Scientist: The feature that stands out at this site is a tryptophan with hydrophobic neighbours, close to a helix rich in charged residues. The target is a nuclear transport factor 2 family protein from Planctomycetota, and the binder is an 86-residue minibinder.
Target sequence: MSTVTRRRWSLAAILCLGLLAAVSARGQSAADDAREQEVRDLIDRYFRTWSAQDIDRYGQCFAPQAVVQLVDAKGGLTTMPLGPFLRSQQEAQRRATAPMTETPESIAIRFDAKLAHALVYWKLVDGPRTEYGYDHFTFVRQDGKWRIAHLVFYAVSEAKPG
Starting binder: ERYLSIFDAQGRAADSSVFKEGMARFESALEEAGREFAERGASFSDRFRFYYAAERFIYSFSIGDEEGLRATFEEARRTYSDILAS

Predicted complex (target, then binder):
């Protein structure tokens, strides 16, 4: 008598808890998927506008207060605000003799209570050359939009034979 | 050379009139470097390292960062020389 009653209540309780957990996980997963997709779309726009040499739209991926840092070959860290960084990109692109395409090869996104972070492994095709590197992004949400607040990057060039 | 005309003997920025002429010469040197890089088929990475250092130099000057001026000048000069040597 008692074992059958306990099993019936236990199964009902398990099913009810399972349903509540599934609904909550589905709601949380949908919200997580949506904001992850927004950040992926921003990252795609970052690379697409760069490849198109559209420095104005490339710059719109950033918050105006953004800071950019480059890690040099010796591990030194250099810093500049957005404006000088965009000019450096524009000047380096201006005399290209072949199409250049930079694409994200892998993207890992994480969120916390306020920010997003992405680690992007990118590939640059520069005429007959192929180069790789890493972008570390910190994103902020401003006026309903994700924007790049901080970029730390470096190239992982194939070492030139000495 | 032209790059050096922006600084006085103590490595500080020249006065306003010397600075304007020095910046015009610096910009002309950047254009000449760009043509040389294109003729040599320099990679984007090489051109970027040079222009990144050049823009850091201009920015360091605009905010009065004397240590940054020296560092970015040397970085740009070394990058330019490395590209031409390759």
């Amino acid at each position: 008598m008692s074992t059958v009653t306990r099993r019936r209540w236990s199964l009902a309780a398990i099913l009810c808890l399972g349903l509540l957990a599934a609904v909550s996980a589905r709601g949380q997963s949908a919200a997580d998927d949506a904001r992850e997709q927004e950040v992926r779309d921003l990252i795609d726009r970052y690379f697409r506008t760069w490849s198109a040499q559209d420095i104005d739209r490339y710059g719109q991926c950033f918050a105006p207060q953004a800071v950019v840092q480059l890690v040099d070959a010796k591990g030194g860290l250099t810093t500049m605000p957005l404006g000088p960084f965009l000019r450096s990109q524009q000047e380096a692109q201006r005399r290209a003799t072949a199409p250049m395409t930079e694409t994200p090869e892998s993207i890992a996104i994480r969120f916390d209570a306020k920010l997003a972070h992405a680690l992007v492994y990118w590939k640059l095709v520069d005429g007959p050359r192929t180069e790789y590197g890493y972008d570390h992004f910190t994103f902020v949400r401003q006026d309903g939009k994700w924007r790049i607040a901080h970029l730390v990057f470096y190239a992982v060039s194939e070492a030139k034979p000495g | 050379e032209r790059y050096l005309s922006i600084f006085d003997a103590q490595g500080r920025a020249a006065d306003s009139s010397v600075f304007k002429e020095g910046m015009a010469r610096f910009e002309s040197a950047l254009e000449e470097a760009g043509r040389e890089f294109a003729e040599r088929g320099a990679s984007f990475s090489d051109r970027f390292r040079f222009y990144y250092a050049a823009e850091r130099f201009i920015y360091s000057f605009s905010i009065g960062d004397e240590e940054g001026l020296r560092a970015t000048f040397e970085e740009a000069r070394r990058t330019y020389s490395d590209i031409l040597a390759s």
What does the starting design do there?

Colleague: First, a caution: the structures and binding effects we discuss are all computed, and none has been measured. In the model, the binder's third helix does most of the work. Its Phe44 sits against the target's Trp50, Ala92, Met100 and Leu124. Further along, Glu55 pairs with the target's Arg87, and on the second helix Glu31 pairs with Arg94 and Arg95.

Scientist: Take the first variant: Gly34 to Ala on helix 2, with Glu55 to Gly on helix 3. What did the old residues touch?

Colleague: Gly34 only grazes the target's Arg95. Glu55 lies against Pro84, Arg87 and Ser88 and forms a salt bridge with Arg87. The pair is predicted to be strongly harmful, so the starting design stays the baseline. The model no longer settles on a binding position, so there are no new contacts to read. Glycine has no side chain to replace the salt bridge, which may contribute, but the two changes are not separated.

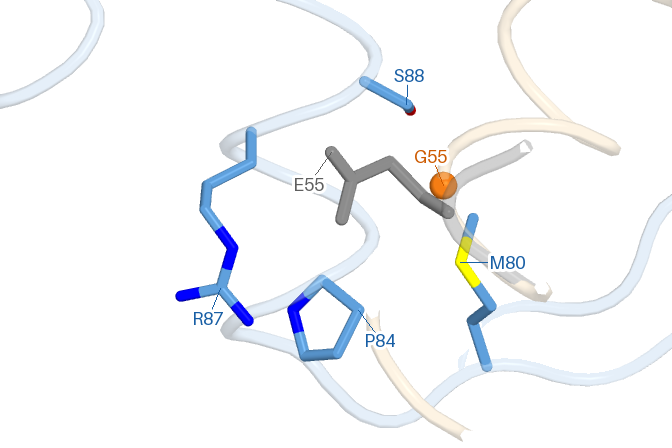
Close-up of Glu55 to Gly, with the old side chain in gray, the new one in orange and the target's Met80, Pro84, Arg87 and Ser88 in blue. Each close-up shows one of several predicted models, with close polar atoms joined by dashes; the text counts only contacts that most of the models share.

Scientist: Next, three changes on helix 3: Phe48 to Asn, Tyr52 to Asn and Arg56 to Leu.

Colleague: Phe48 touches the target's Leu70, Gln89 and Phe153. Tyr52 covers Leu70, Thr78 and Met80, with a hydrogen bond to Thr78, and Arg56 lies on Thr78 and Met80. Together the changes are predicted to be helpful, and all three enter the baseline. Asn48 now hydrogen-bonds to Gln89, Asn52 hydrogen-bonds to Ser88 while still touching Leu70 and Met80, and Leu56 rests on Met80. The whole pose shifts too, and the binder's Glu27 takes over the pairing with Arg94 and Arg95 from Glu31. A likely reason is that the asparagines suit polar Gln89 and Ser88, while leucine suits greasy Met80.

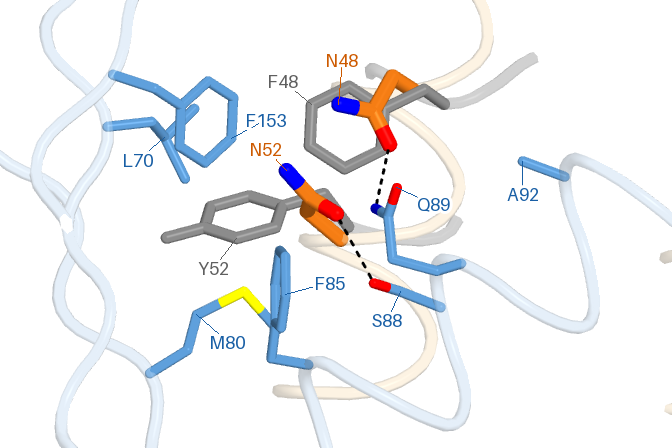
Close-up of Phe48 to Asn and Tyr52 to Asn, with the target's Leu70, Met80, Phe85, Ser88, Gln89, Ala92 and Phe153.

Scientist: On that baseline, what about Arg47 to Tyr together with Leu56 to Phe?

Colleague: After the shift, Arg47 forms a salt bridge with the target's Asp126, and Leu56 sits on Met80. This variant is predicted to be strongly harmful, and the baseline is unchanged. No reliable placement emerges. Tyrosine carries no positive charge to answer Asp126, which is a plausible cause, though the change at 56 could share the blame.

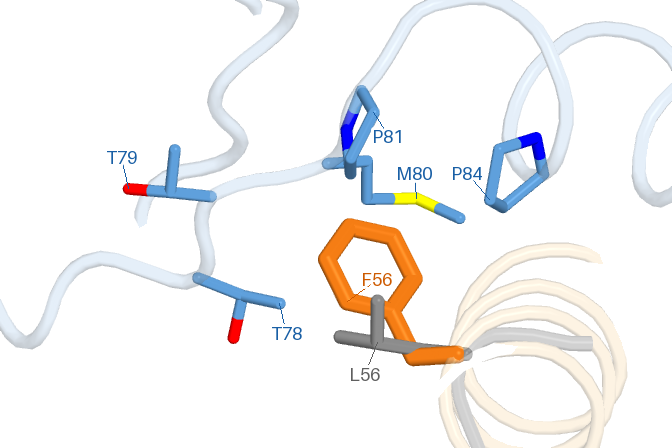
Close-up of Leu56 to Phe, laid onto the earlier design's pose, with the target's Thr78, Thr79, Met80, Pro81 and Pro84.

Scientist: Then two changes that keep the charge: Glu31 to Asp on helix 2 and Arg49 to Lys on helix 3.

Colleague: By now Glu31 only brushes Arg95, and Arg49 has slight contact with the target's Leu70, Val71 and Asp72. The pair is predicted to be helpful, and both changes are carried forward. Asp31 forms salt bridges with Arg94 and Arg95, and Lys49 forms one with Glu158. New pairings of opposite charge probably explain the gain, but nothing shows which matters more.

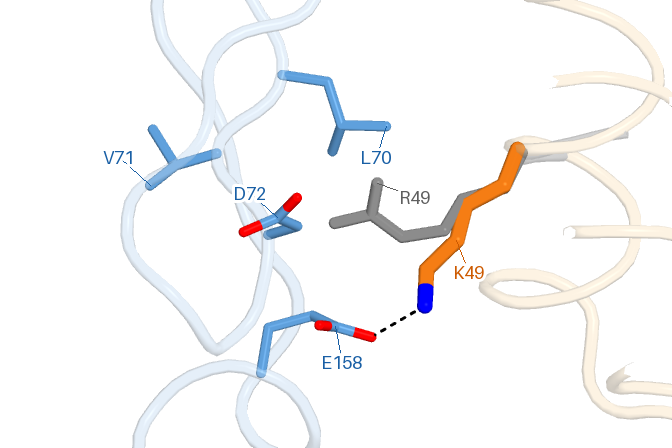
Close-up of Arg49 to Lys, with the target's Leu70, Val71, Asp72 and Glu158.

Scientist: Gly34 to Ala returns, now with Leu4 to Ala on helix 1.

Colleague: Leu4 has no steady contact with the target, and Gly34 still just grazes Arg95. This time the variant is predicted to be helpful, and both changes join the baseline. Ala34 rests on Arg95, while Ala4 still touches nothing steadily. Nearby, the binder's Arg2 pairs with the target's Glu91 and Tyr3 reaches Arg87, although Glu27 loses its salt bridge with Arg94. The small methyl group of Ala34 may add useful contact, but the change at position 4 is not ruled out as the source.

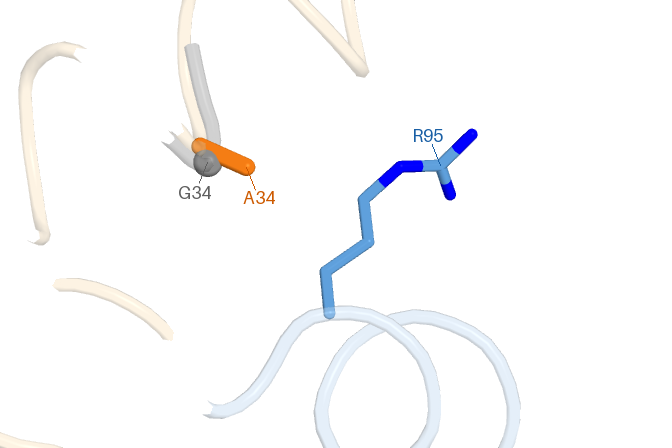
Close-up of Gly34 to Ala, with the target's Arg95.

Scientist: Does position 47 accept another positive residue? The variant is Arg47 to Lys, with Leu30 to His on helix 2.

Colleague: Arg47 holds its salt bridge with Asp126, and Leu30 lies on Arg95. The combination is predicted to be strongly harmful, so the baseline stays. Lys47 makes only slight contact with Asp126, even though its charge is right. His30 touches Glu91 and hydrogen-bonds to Arg95. The weakened pairing at Asp126 is the likelier reason, with the histidine's share unknown.

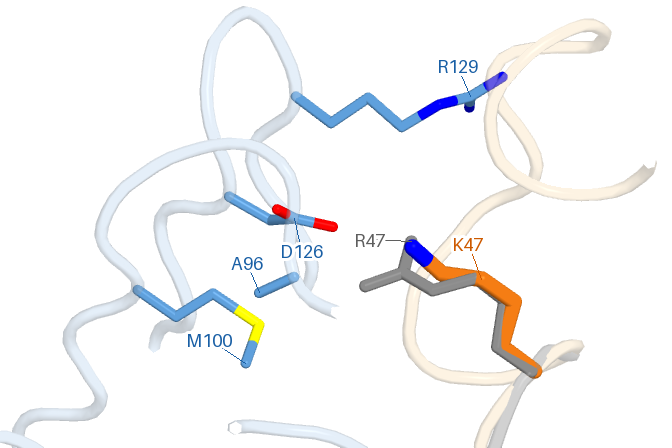
Close-up of Arg47 to Lys, with the target's Ala96, Met100, Asp126 and Arg129.

Scientist: How about Asn52 to Met and Tyr59 to Asp, both on helix 3?

Colleague: Asn52 touches Met80 and hydrogen-bonds to Ser88, and Tyr59 lies against Pro81 and Pro84. The variant is predicted to be harmful, and it is set aside. On paper the new contacts look generous: Met52 reaches Leu70, Met80, Phe85, Ser88 and Phe153, and Asp59 pairs with Arg87. The hydrogen bond to Ser88 is gone, however, and so is the salt bridge between Lys49 and Glu158. Those losses may outweigh the extra greasy contact, but the contacts alone don't settle it.

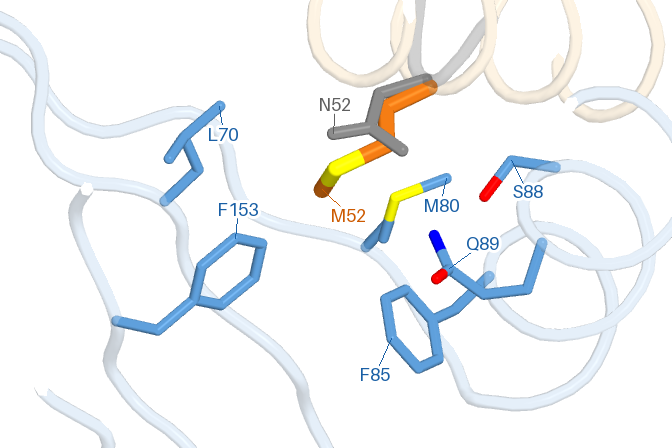
Close-up of Asn52 to Met, with the target's Leu70, Met80, Phe85, Ser88, Gln89 and Phe153.

Scientist: And Asn48 to Thr with Glu55 to Met?

Colleague: Asn48 hydrogen-bonds to Gln89. Glu55 pairs with Arg87 and touches Pro84 and Ser88, though it also sits near Glu91, a like charge. The pair is predicted to be harmful, leaving the baseline in place. Thr48 merely skims Gln89 and Phe153. Met55 keeps its neighbours and adds Glu91, but being uncharged it cannot pair with Arg87. Losing both polar interactions is a reasonable explanation.

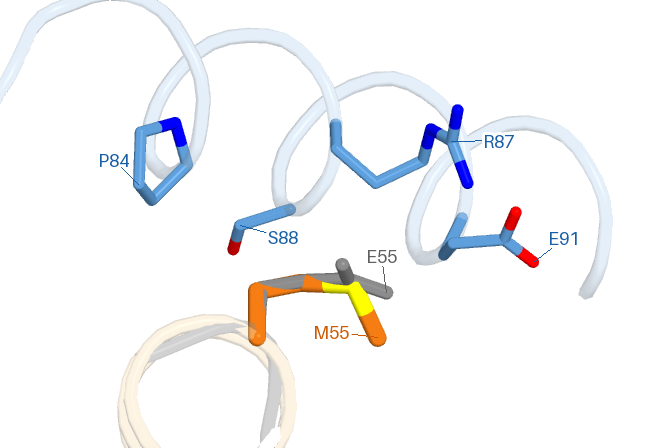
Close-up of Glu55 to Met, with the target's Pro84, Arg87, Ser88 and Glu91.

Scientist: Now Ala38 to Ser on helix 2 and Tyr51 to Lys on helix 3.

Colleague: Ala38 has slight contact with the target's Thr97, whereas Tyr51 covers Ser88, Ala92 and Arg95. Together they are predicted to be strongly harmful, and the baseline holds. The model finds no dependable pose. Lysine gives up the aromatic ring and puts a positive charge near Arg95, which probably hurts, though Ser38 is not cleared.

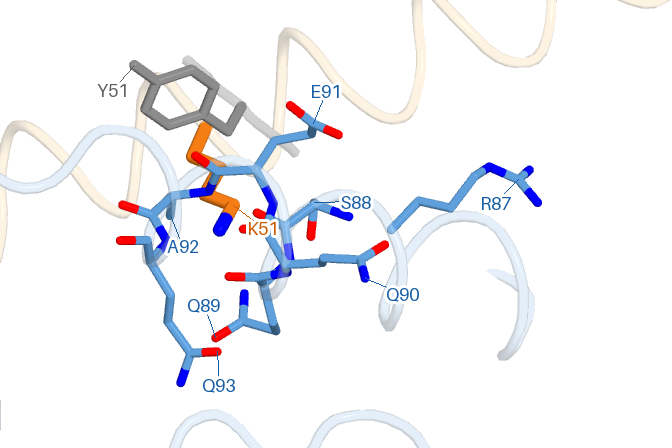
Close-up of Tyr51 to Lys, laid onto the earlier design's pose, with the target's Arg87, Ser88, Gln89, Gln90, Glu91, Ala92 and Gln93.

Scientist: Two neighbours next: Glu55 to Leu and Leu56 to Phe.

Colleague: The old contacts are the Arg87 salt bridge at 55 and Met80 at 56. The variant is predicted to be harmful, so neither change is kept. Leu55 still touches Arg87, Ser88 and Glu91, and Phe56 spreads over Thr79, Met80, Pro81 and Pro84. More hydrophobic contact at 56 evidently does not rescue the pair; the missing charge opposite Arg87 is one likely reason.

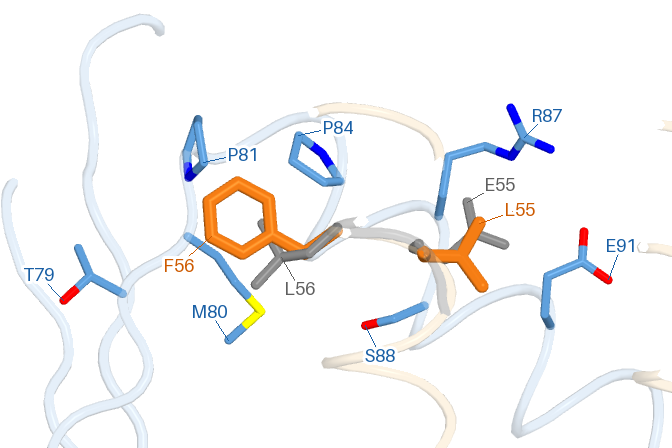
Close-up of Glu55 to Leu and Leu56 to Phe, with the target's Thr79, Met80, Pro81, Pro84, Arg87, Ser88 and Glu91.

Scientist: What happens beside Trp50, with Phe44 to Ile, when Glu55 also goes to Asp?

Colleague: Phe44 fills the space by Trp50, Ala92, Met100 and Leu124, and its backbone hydrogen-bonds to Glu131. Glu55 is as before. This variant is predicted to be strongly harmful, and the baseline remains. The binder has no trustworthy position in the model. Isoleucine is smaller and not aromatic, so it may fill that pocket poorly; Asp55 keeps the charge on a shorter side chain, and its part is unclear.

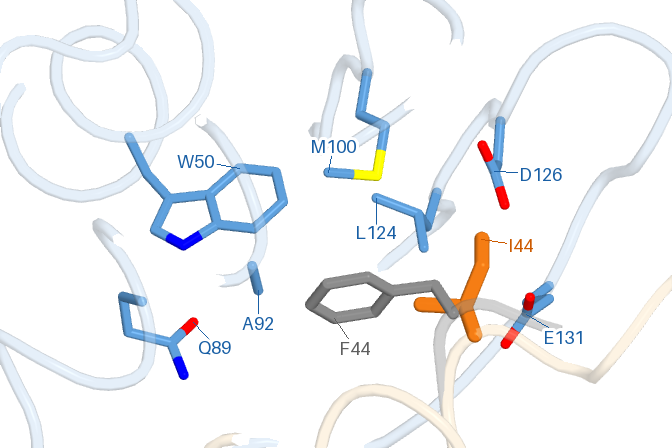
Close-up of Phe44 to Ile, laid onto the earlier design's pose, with the target's Trp50, Gln89, Ala92, Met100, Leu124, Asp126 and Glu131.

Scientist: Then Ala34 to Val and Leu56 to Ala, one larger and one smaller.

Colleague: Ala34 touches Arg95 and Leu56 touches Met80. The swap is predicted to be strongly harmful, and it is dropped. Both new residues keep those same contacts, but Asn52 loses its hydrogen bond to Ser88 and Leu30 comes away from Arg95. Alanine offers Met80 less hydrophobic surface, which may matter, yet the contacts don't fully account for so large a drop.

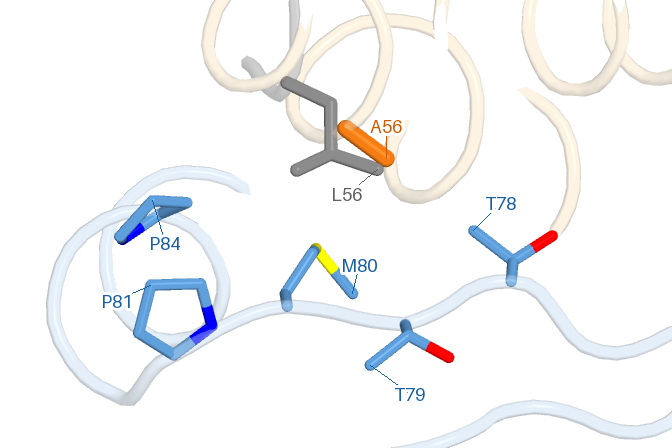
Close-up of Leu56 to Ala, with the target's Thr78, Thr79, Met80, Pro81 and Pro84.

Scientist: Position 47 again: Arg47 to Thr, with Ala38 to Val.

Colleague: That puts the Asp126 salt bridge and the light touch on Thr97 in play. The result is predicted to be strongly harmful, with no change to the baseline. Val38 rests more firmly on Thr97, and Asp31 gains a salt bridge with Arg94, but Thr47 has no steady contact at all. The uncharged threonine leaves Asp126 without its partner, the probable main loss.

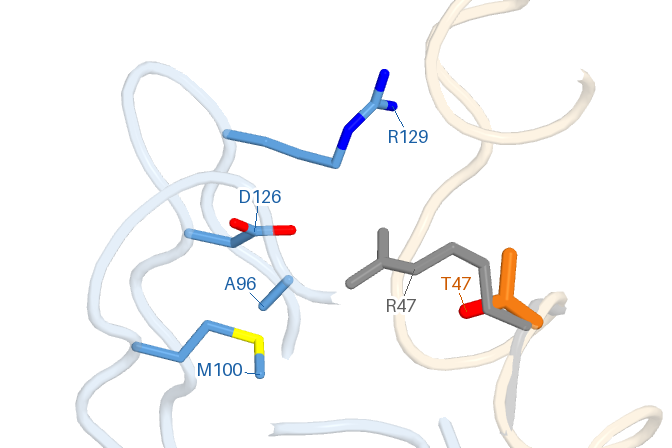
Close-up of Arg47 to Thr, with the target's Ala96, Met100, Asp126 and Arg129.

Scientist: And a triple: Asp31 to Thr, Ser45 to Asn and Arg47 to Trp?

Colleague: Asp31 pairs with Arg95, Ser45 hydrogen-bonds to Glu131 through its backbone, and Arg47 pairs with Asp126. The triple is predicted to be strongly harmful, and the baseline stands. No firm pose is found. Two charged partners vanish at once, a likely cause, though the three effects can't be divided.

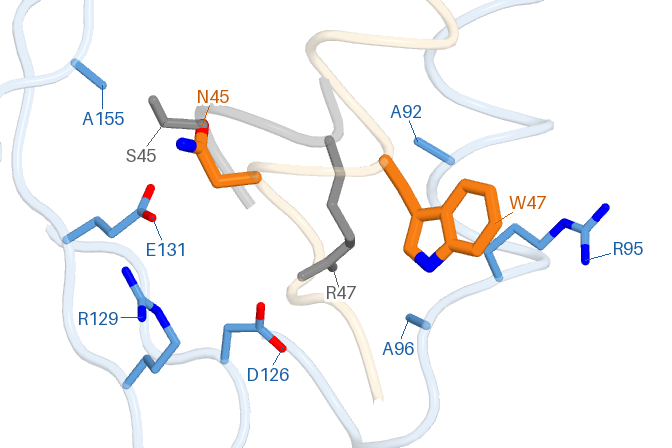
Close-up of Ser45 to Asn and Arg47 to Trp, with the target's Ala92, Arg95, Ala96, Asp126, Arg129, Glu131 and Ala155.

Scientist: Glu55 to Gly comes back, with Glu27 to Asp and Ser45 to Ala.

Colleague: Glu27 just brushes Arg95, Ser45 uses its backbone to reach Glu131, and Glu55 holds Arg87. This variant is predicted to be harmless, about level with the baseline, which is kept. Gly55 has only slight contact with Pro84, and Arg2 loses its salt bridge with Glu91. In return, Asp27 pairs with Arg95, and Ala45 keeps the backbone hydrogen bond. The new charge pair may offset the lost ones.

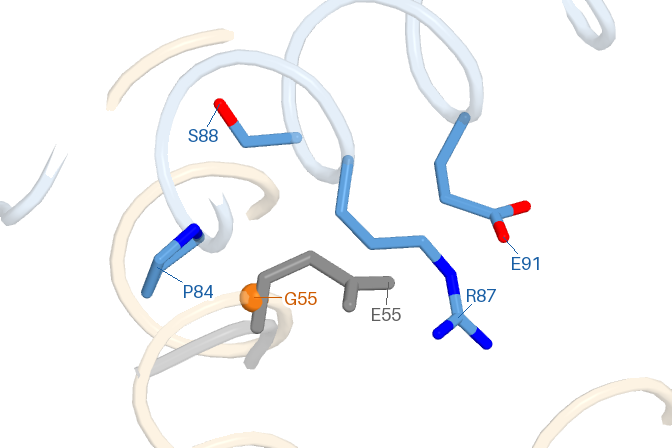
Close-up of Glu55 to Gly, with the target's Pro84, Arg87, Ser88 and Glu91.

Scientist: So which design finishes best?

Colleague: The one that gained Leu4 to Ala and Gly34 to Ala, on top of Phe48 to Asn, Tyr52 to Asn, Arg56 to Leu, Glu31 to Asp and Arg49 to Lys. It is predicted to be far better than the start.
Best design: ERYASIFDAQGRAADSSVFKEGMARFESALDEAAREFAERGASFSDRNKFYNAAELFIYSFSIGDEEGLRATFEEARRTYSDILAS

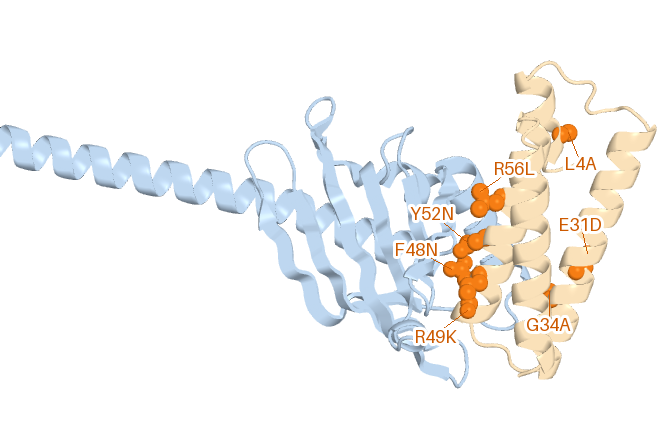
The whole final complex, with the target in pale blue, the binder in pale orange and the side chains that differ from the start as orange spheres.

Scientist: What does this target want from a binder, then?

Colleague: The predictions favor a third helix that matches the surface residue by residue. At 47 they favor arginine opposite Asp126: tyrosine, lysine, threonine and tryptophan all came out strongly harmful, though always with other changes alongside. At 44 they favor a large aromatic beside Trp50, and at 51 tyrosine rather than lysine near Arg95. Small polar asparagines do well at 48 and 52, facing Gln89 and Ser88, and leucine at 56 suits Met80 better than alanine or phenylalanine appears to.

Scientist: And the charges around the edge?

Colleague: Acidic residues belong near Arg87, Arg94 and Arg95, and a lysine at 49 can meet Glu158. Glutamate at 55 looks useful but not essential, since glycine there is harmful in one setting and harmless in another. At 34, alanine is favored in the later background, while valine appears in a harmful pair. What to avoid is stripping the charge from a salt bridge, placing a positive side chain against the arginines, or trading a hydrogen bond for greasy bulk just because it touches more. Most changes came in groups, so these are leanings, not proofs.